# Changing a minibinder against a DUF1273 domain-containing protein

The target is a DUF1273 domain-containing protein from an Oscillospiraceae bacterium.

Target sequence: MREKTACFTGHREMPKKDMRKIRRNTLNVIIKAYEKGYRYFGSGGAIGFDLLAADCVLHLKKKYPDIRLILVLPCHGQTKYWSDKEIRKYNKIKKKADEVVFTSEQYFNGCMQKRNRHLADNSSLCICYLTKNAGGTAYTVNYADRHGLKTVNVSSASFIDKTD

Starting binder: QLLDLFDLFNMSPEELLKLLLEFLSKQGDDNIEKEDFIKYASSVFTKEEKKEYVKEVMEEYLEDGQEEIDLKDFFEDLIDVFKEKLKKKKKR

In silico complex, binder last:
């Protein structure tokens, strides 16, 4: 159900010094969305914010057992050139997700955008980590905004109350 | 069971492995294979390697901004790291 579904989008790189704050903000936004009736949270499974946010959802399942993590992946084999540490984290999250969806069978130029549109099309809230107004994250946030999704950016310093 | 990550950093690898084995034994016969695996891995790894691998798991939590972890999650993650490291050791 779209009205109870949020999606994540964000940059692959997040400064180490900001990680605690980003995680705390993401947890708080998920909790506020849950209080407003959101139950399904979609992540693209990419390195960076996608996996941090997915882990946040899994963490919150311990307190909110009806929360659901859906991984929407662009293709099989996306981890081919990832480090062992990155693959281990990806596989752990994928194993614990409530649903895993592949939007394409094989890689093609544009499969990441197709996956991102699938996330936004099935959601009414976009929770993002956006610090640069260019690239795939900016594209996805713009797409979500144009399609009527509420958008919340966790990169802000005084962020917590913007989900009202 | 939630544990403060700082407390885990203060435990020796031997204390942590003992805690893991006690935890698994309380889960009943379904974890005998996990107990045997931990004992085997512990016999293969040096003291310094065990310290390094435990530190690797805990540092990943710090890098992700976590302050508390579930004991079950910690041990599952540690087992996964041990499996990965053993696989690499056999490839040499």
């Amino acid at each position: 159900m779209r009205e109870k579904t949020a999606c994540f989008t964000g940059h692959r790189e997040m400064p180490k010094k900001d990680m605690r704050k980003i995680r705390r903000n993401t947890l708080n936004v998920i909790i506020k969305a849950y209080e407003k009736g959101y139950r399904y949270f979609g992540s693209g499974g990419a390195i960076g914010f996608d996996l941090l946010a997915a882990d946040c959802v899994l963490h919150l399942k311990k307190k909110y057992p009806d929360i659901r993590l859906i991984l929407v992946l662009p293709c099989h084999g996306q981890t081919k050139y990832w480090s062992d540490k990155e693959i281990r984290k990806y596989n752990k999250i994928k194993k614990k997700a409530d649903e895993v969806v592949f939007t394409s069978e094989q890689y093609f130029n544009g499969c990441m955008q197709k996956r991102n549109r699938h996330l936004a099309d099935n959601s009414s809230l976009c929770i993002c980590y956006l610090t640069k107004n260019a690239g795939g994250t900016a594209y996805t946030v713009n797409y979500a905004d144009r399609h009527g999704l509420k958008t919340v950016n966790v990169s802000s310093a005084s962020f917590i109350d913007k989900t009202d | 069971q939630l544990l403060d990550l700082f407390d885990l950093f203060n435990m020796s690898p031997e204390e942590l492995l003992k805690l893991l084995l006690e935890f698994l034994s309380k889960q009943g016969d379904d974890n005998i294979e996990k107990e045997d695996f931990i004992k085997y891995a512990s016999s293969v790894f040096t003291k310094e390697e065990k310290k390094e691998y435990v530190k690797e798991v805990m540092e990943e939590y710090l890098e992700d901004g976590q302050e508390e972890i579930d004991l079950k999650d910690f041990f599952e993650d540690l087992i996964d790291v041990f499996k990965e490291k053993l696989k690499k050791k056999k490839k040499r």

All structures and binding effects here are computed rather than measured, and they could be mistaken.

## 1. D70E and D77E

Problem: The reference is the best design so far, here the starting binder. How would D70E with D77E change its interaction with the target?

Solution: The pair is predicted to weaken it. In the reference, binder Asp70, on strand 2, rests against target Lys62, and binder Asp77, on helix 5, forms a salt bridge with target Lys92. The variant cannot be placed reliably on the target. Glutamate keeps the charge but adds a carbon, so reach may matter at one or both sites.

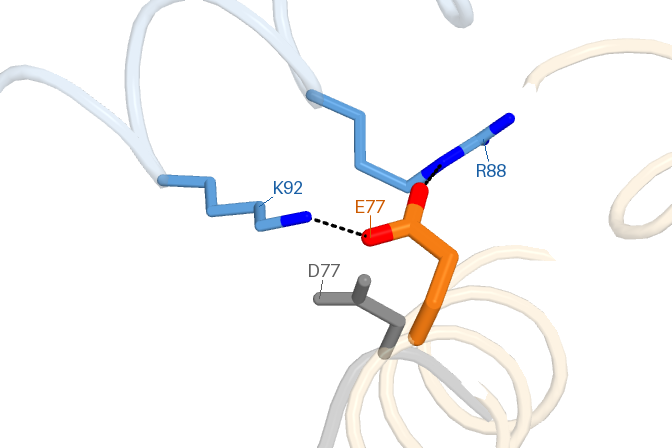
D77E near target Arg88 and Lys92, with the old side chain gray, the new one orange and target residues blue. Here and below, any dashes link polar atoms that lie close in one sampled model; only those that persist from model to model count as bonds in the text.

## 2. E56M and D73G

Problem: Do E56M and D73G make this a weaker binder?

Solution: Yes, weaker, by prediction. Binder Glu56, on helix 4, pairs with target Arg88, while binder Asp73, on helix 5, pairs with target Lys62 and Lys96. The variant has no dependable binding position. Neither replacement can form a salt bridge, and glycine may loosen the helix, but the two effects cannot be separated.

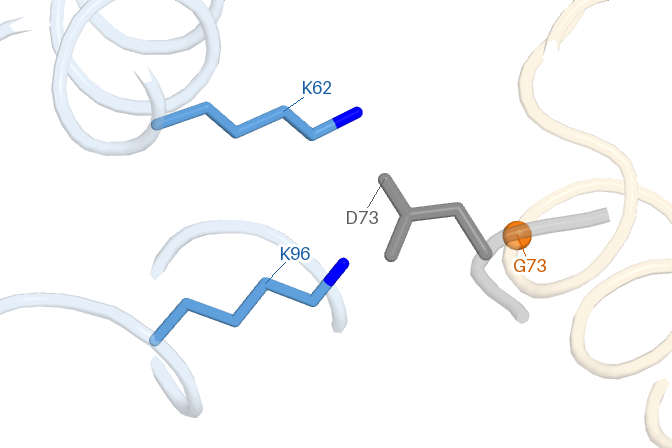
D73G with target Lys62 and Lys96.

## 3. D70A

Problem: True or false: the D70A variant is expected to bind less tightly than the reference.

Solution: True, predicted binding is weaker. Alanine removes the carboxylate that the binder holds beside target Lys62, and the modelled arrangement becomes uncertain. This lone change suggests that aspartate's charge or shape suits the spot.

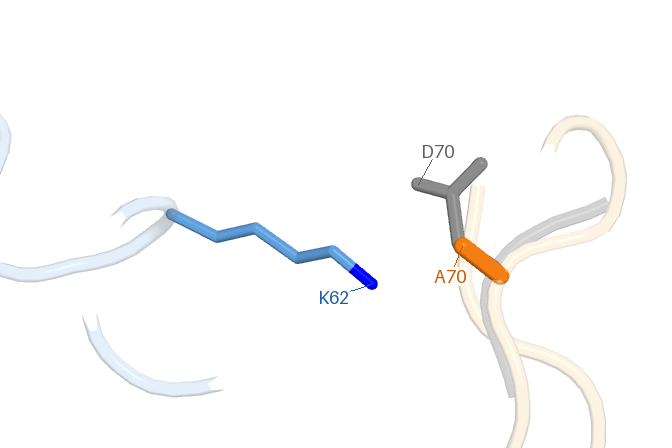
D70A beside target Lys62.

## 4. Q66R

Problem: How would Q66R change the interaction with the target?

Solution: It is predicted to strengthen it, and the variant becomes the reference. Binder Gln66 sits in a loop and leans on target Arg23. Arginine keeps that contact and adds a salt bridge to target Asp55, despite lying near the positive charges of target Arg23 and Lys92. Binder Asp70 also gains a salt bridge to target Lys62. The longer side chain may seat the loop better, though the contacts do not show which gain matters.

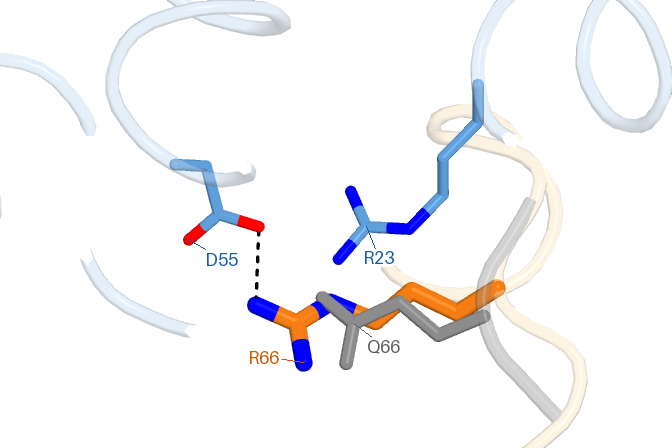
Q66R with target Arg23 and Asp55.

## 5. D70S and E76Q

Problem: Does the combination of D70S and E76Q weaken binding?

Solution: Yes, the prediction is weaker binding. The reference has salt bridges from binder Asp70 to target Lys62 and from binder Glu76, on helix 5, to target Lys96. Both replacements are polar but neutral, and no convincing complex emerges. Lost attraction to the lysines is a plausible cause, though neither change can be singled out.

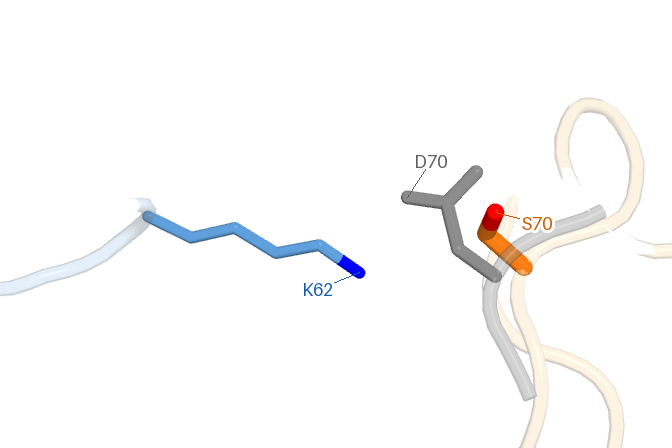
D70S beside target Lys62.

## 6. R66M

Problem: True or false: R66M loosens the binder's predicted hold on the target.

Solution: False; computed binding is roughly equal, and Arg66 stays. Methionine still lies against target Arg23. It gives up the bridge to target Asp55 but also escapes the like charges of target Arg23 and Lys92. These effects may cancel, and the bridge appears dispensable.

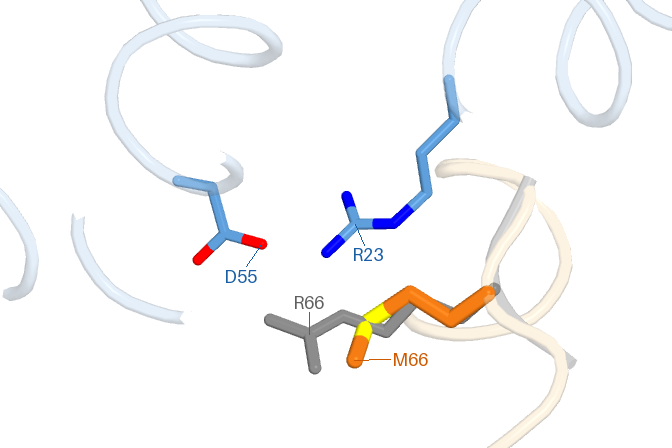
R66M with target Arg23 and Asp55.

## 7. G65W

Problem: What would G65W do to the interaction?

Solution: It is predicted to weaken it greatly. Binder Gly65, in the loop, only grazes target Met19, Arg20 and Arg23. With tryptophan there, the binder finds no reliable position. There may be too little room for a side chain, or the loop may need a backbone bend that glycine adopts most easily.

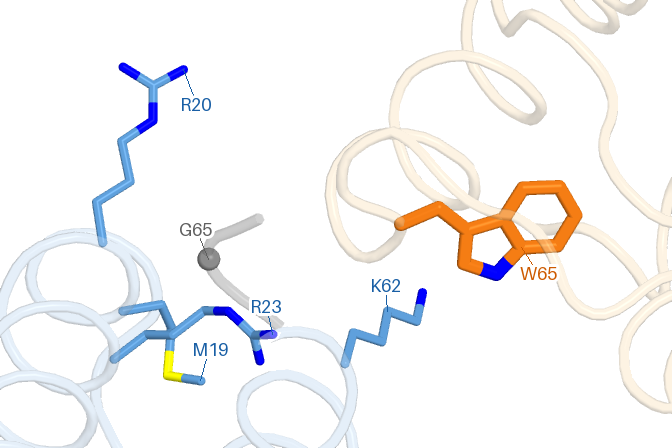
G65W laid onto the earlier design's pose, near target Met19, Arg20, Arg23 and Lys62.

## 8. G65D

Problem: Does G65D make this a weaker binder?

Solution: Yes, much weaker in the prediction. Aspartate might seem a good partner for target Arg20 and Arg23, which binder Gly65 brushes, yet the variant has no trustworthy placement. Since a small acid fares like a large aromatic, space or loop shape probably matters more than charge.

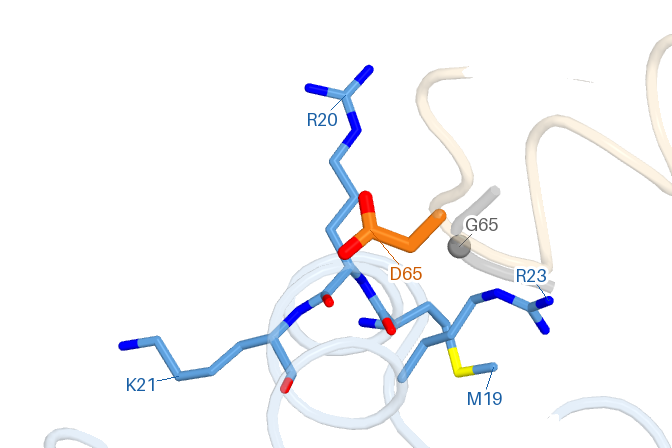
G65D laid onto the earlier design's pose, near target Met19, Arg20, Lys21 and Arg23.

## 9. E60K and R66K

Problem: True or false: the variant with E60K and R66K is expected to bind less tightly than the reference.

Solution: True, far less tightly by prediction. Binder Glu60, on helix 4, rests against target Lys85 and pairs with target Arg88. How the variant would dock is unclear. R66K keeps the charge that faces target Asp55, whereas E60K puts a positive charge among positive neighbors. That makes E60K the likelier cause, though this pair cannot prove it.

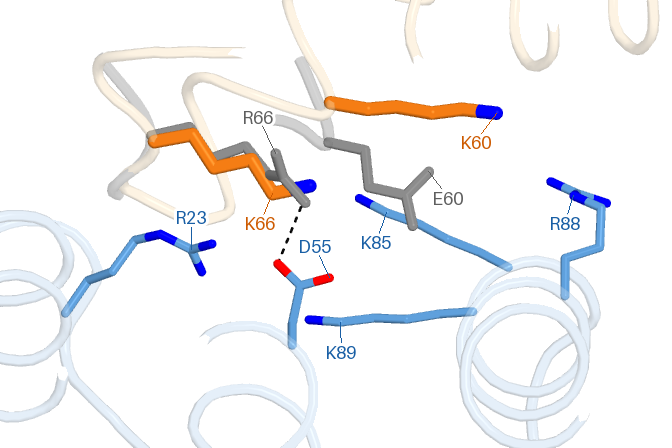
R66K and E60K with target Arg23, Asp55, Lys85, Arg88 and Lys89.

## 10. R66E

Problem: How would R66E alter binding to the target?

Solution: It is expected to weaken it sharply. Binder Arg66 touches target Arg23 and pairs with target Asp55; with glutamate, no credible complex forms in the model. Neutral methionine is tolerated here, so losing the bridge seems an insufficient explanation. Repulsion from Asp55 is more likely, even with Arg23 nearby.

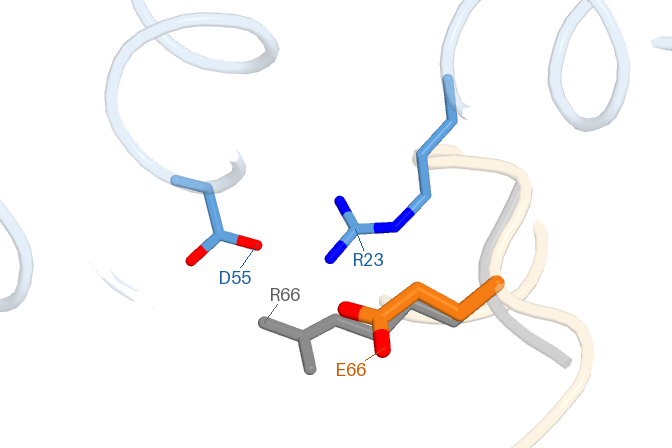
R66E with target Arg23 and Asp55.

## 11. E60L and D73A

Problem: Do E60L and D73A together weaken binding?

Solution: Yes, predicted binding is far weaker. The changes remove the charges that link binder Glu60 to target Arg88 and binder Asp73 to target Lys62, and the variant's position becomes uncertain. Nonpolar side chains probably suit these charged partners poorly, but each change's share is unknown.

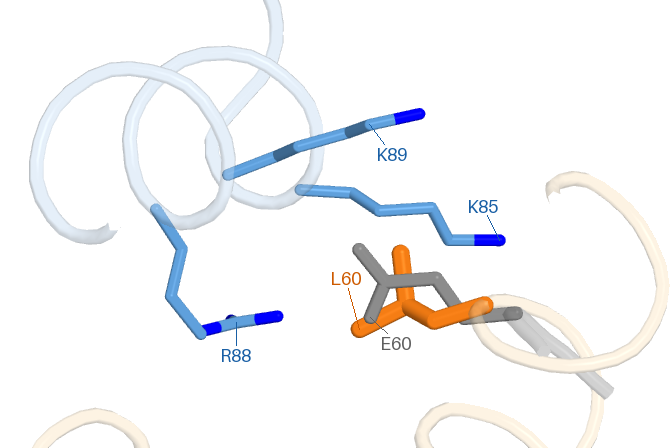
E60L with target Lys85, Arg88 and Lys89.

## 12. E84L and K91A

Problem: True or false: E84L with K91A lowers the predicted affinity.

Solution: False; it stays about the same, and neither change is kept. Binder Glu84, on helix 5, pairs with target Arg88 but sits close to the like charge of target Asp84. Leucine drops both interactions and only skims Asp84, perhaps an even trade. Binder position 91 has no lasting target contact as lysine or alanine. Elsewhere, binder Glu67 gains a salt bridge to target Arg24.

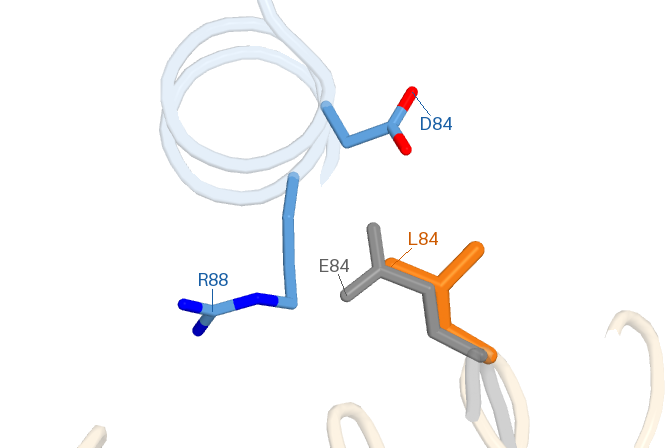
E84L with target Asp84 and Arg88.

## 13. E63D and R66K

Problem: How would E63D with R66K affect the interaction?

Solution: The prediction is little change, so the reference stands. On helix 4, binder Glu63 pairs with target Lys85, while the shorter Asp63 pairs with target Lys16 instead. Binder Lys66 preserves the contact with target Arg23 and the bridge to target Asp55, and binder Glu67 again reaches target Arg24. Tolerance of lysine here points further toward E60K as the trouble in variant 9.

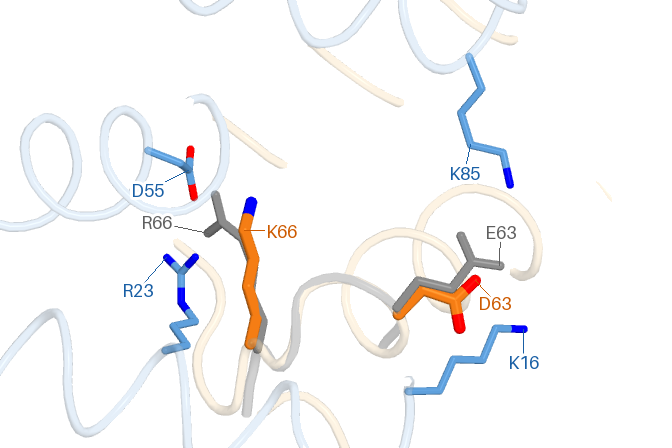
R66K and E63D with target Lys16, Arg23, Asp55 and Lys85.

## 14. E84Q

Problem: Does E84Q make this a weaker binder?

Solution: No, computed binding is essentially unchanged, and the change is not kept. Binder Gln84 replaces the salt bridge to target Arg88 with a hydrogen bond. It also nestles against target Asp84 and hydrogen bonds to its backbone. Relief from repulsion may offset the lost bridge, so this position seems not to need a charge.

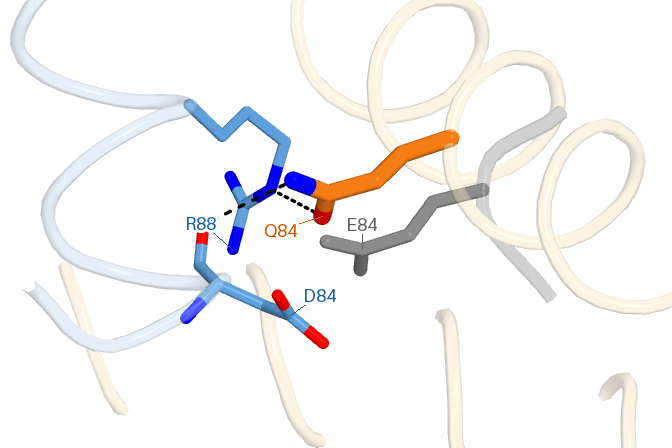
E84Q with target Asp84 and Arg88.

## 15. E60K and K88M

Problem: True or false: the variant with E60K and K88M is expected to bind less tightly than the reference.

Solution: True, and the predicted loss is large. In the reference, binder Glu60 pairs with target Arg88, and binder Lys88, on helix 5, pairs with target Asp84. The changes rule out both salt bridges, and the variant cannot be docked with confidence. Repulsion at position 60 would fit variant 9, but K88M may contribute too.

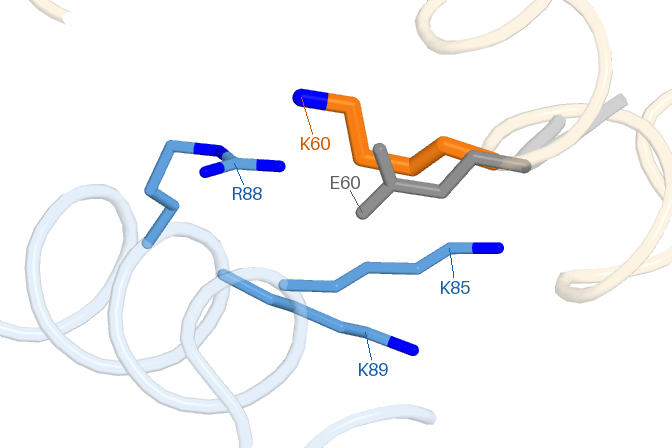
E60K with target Lys85, Arg88 and Lys89.

## 16. E60Y and G65A

Problem: What would E60Y with G65A do to the interaction?

Solution: They are predicted to weaken it severely. Tyrosine removes the binder's negative charge beside target Lys85 and Arg88, while alanine adds a methyl group where the binder's loop passes target Met19, Arg20 and Arg23. The binding arrangement is left unresolved. Either change could be responsible, since other variants at both positions also fare poorly.

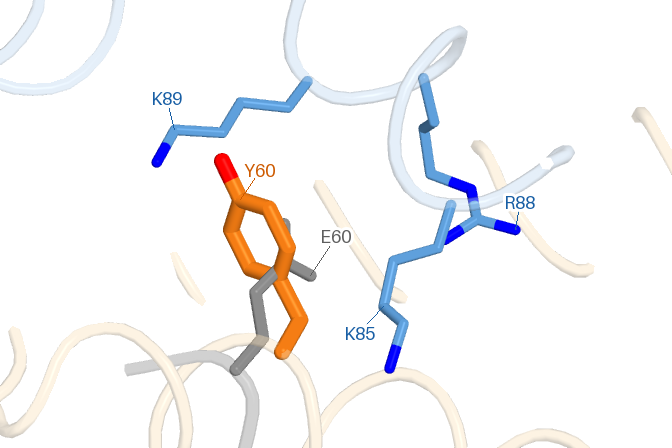
E60Y with target Lys85, Arg88 and Lys89.

## 17. D80A and E84M

Problem: Do D80A and E84M make this a weaker binder?

Solution: No, a much stronger one by prediction, and both changes are kept. On helix 5, binder Asp80 hardly meets target Arg88, whereas Ala80 fits against it. Binder Met84 lies against target Asp84 without glutamate's repulsion, but gives up the bridge to target Arg88.

Elsewhere, binder Glu60 gains contact with target Lys89, binder Asp64 gains a backbone hydrogen bond with target Arg23, and binder Glu67 pairs with target Arg24. Binder Glu56 loses its bridge to target Arg88. The neutral pair may let the binder settle more closely, but neither change is tested alone.

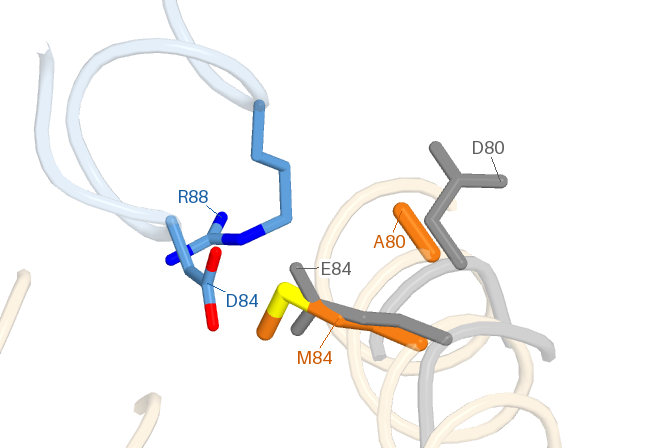
E84M and D80A with target Asp84 and Arg88.

## The resulting design

The best design overall carries Q66R, D80A and E84M. It is predicted to bind far better than the starting binder, and its interface is modelled with confidence.

Final binder: QLLDLFDLFNMSPEELLKLLLEFLSKQGDDNIEKEDFIKYASSVFTKEEKKEYVKEVMEEYLEDGREEIDLKDFFEDLIAVFKMKLKKKKKR

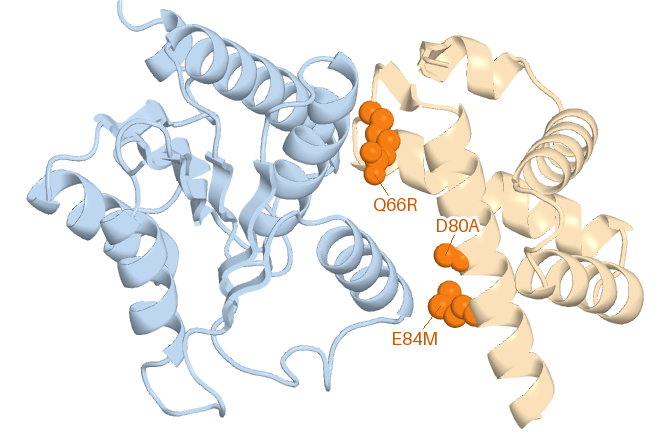
The final complex, with the target pale blue, the binder pale orange and side chains that differ from the start as orange spheres.

## What this target wants from a binder

The target offers a helical surface rich in lysine and arginine, and the predictions favor meeting it with well-placed acids. Binder Glu60, Glu63 and Asp64 pair with target Arg88, Lys85 and Lys89, respectively. Binder Asp70 and Asp73 share target Lys62, while binder Glu67, Glu76 and Asp77 reach target Arg24, Lys96 and Lys92. Every variant that alters binder position 60, 70 or 73 has weaker predicted binding, though only Asp70 is changed alone.

In the binder's loop, the predictions favor glycine at 65 and a long positive or nonpolar side chain at 66, lying along target Arg23. On helix 5, they favor Ala80 and Met84 together, with Ala80 and Val81 against target Arg88, and Met84 and binder Lys88 meeting target Asp84.

The modelled results argue against adding a side chain at binder position 65, placing an acid at 66 near target Asp55, or removing the acids at 60, 70 and 73.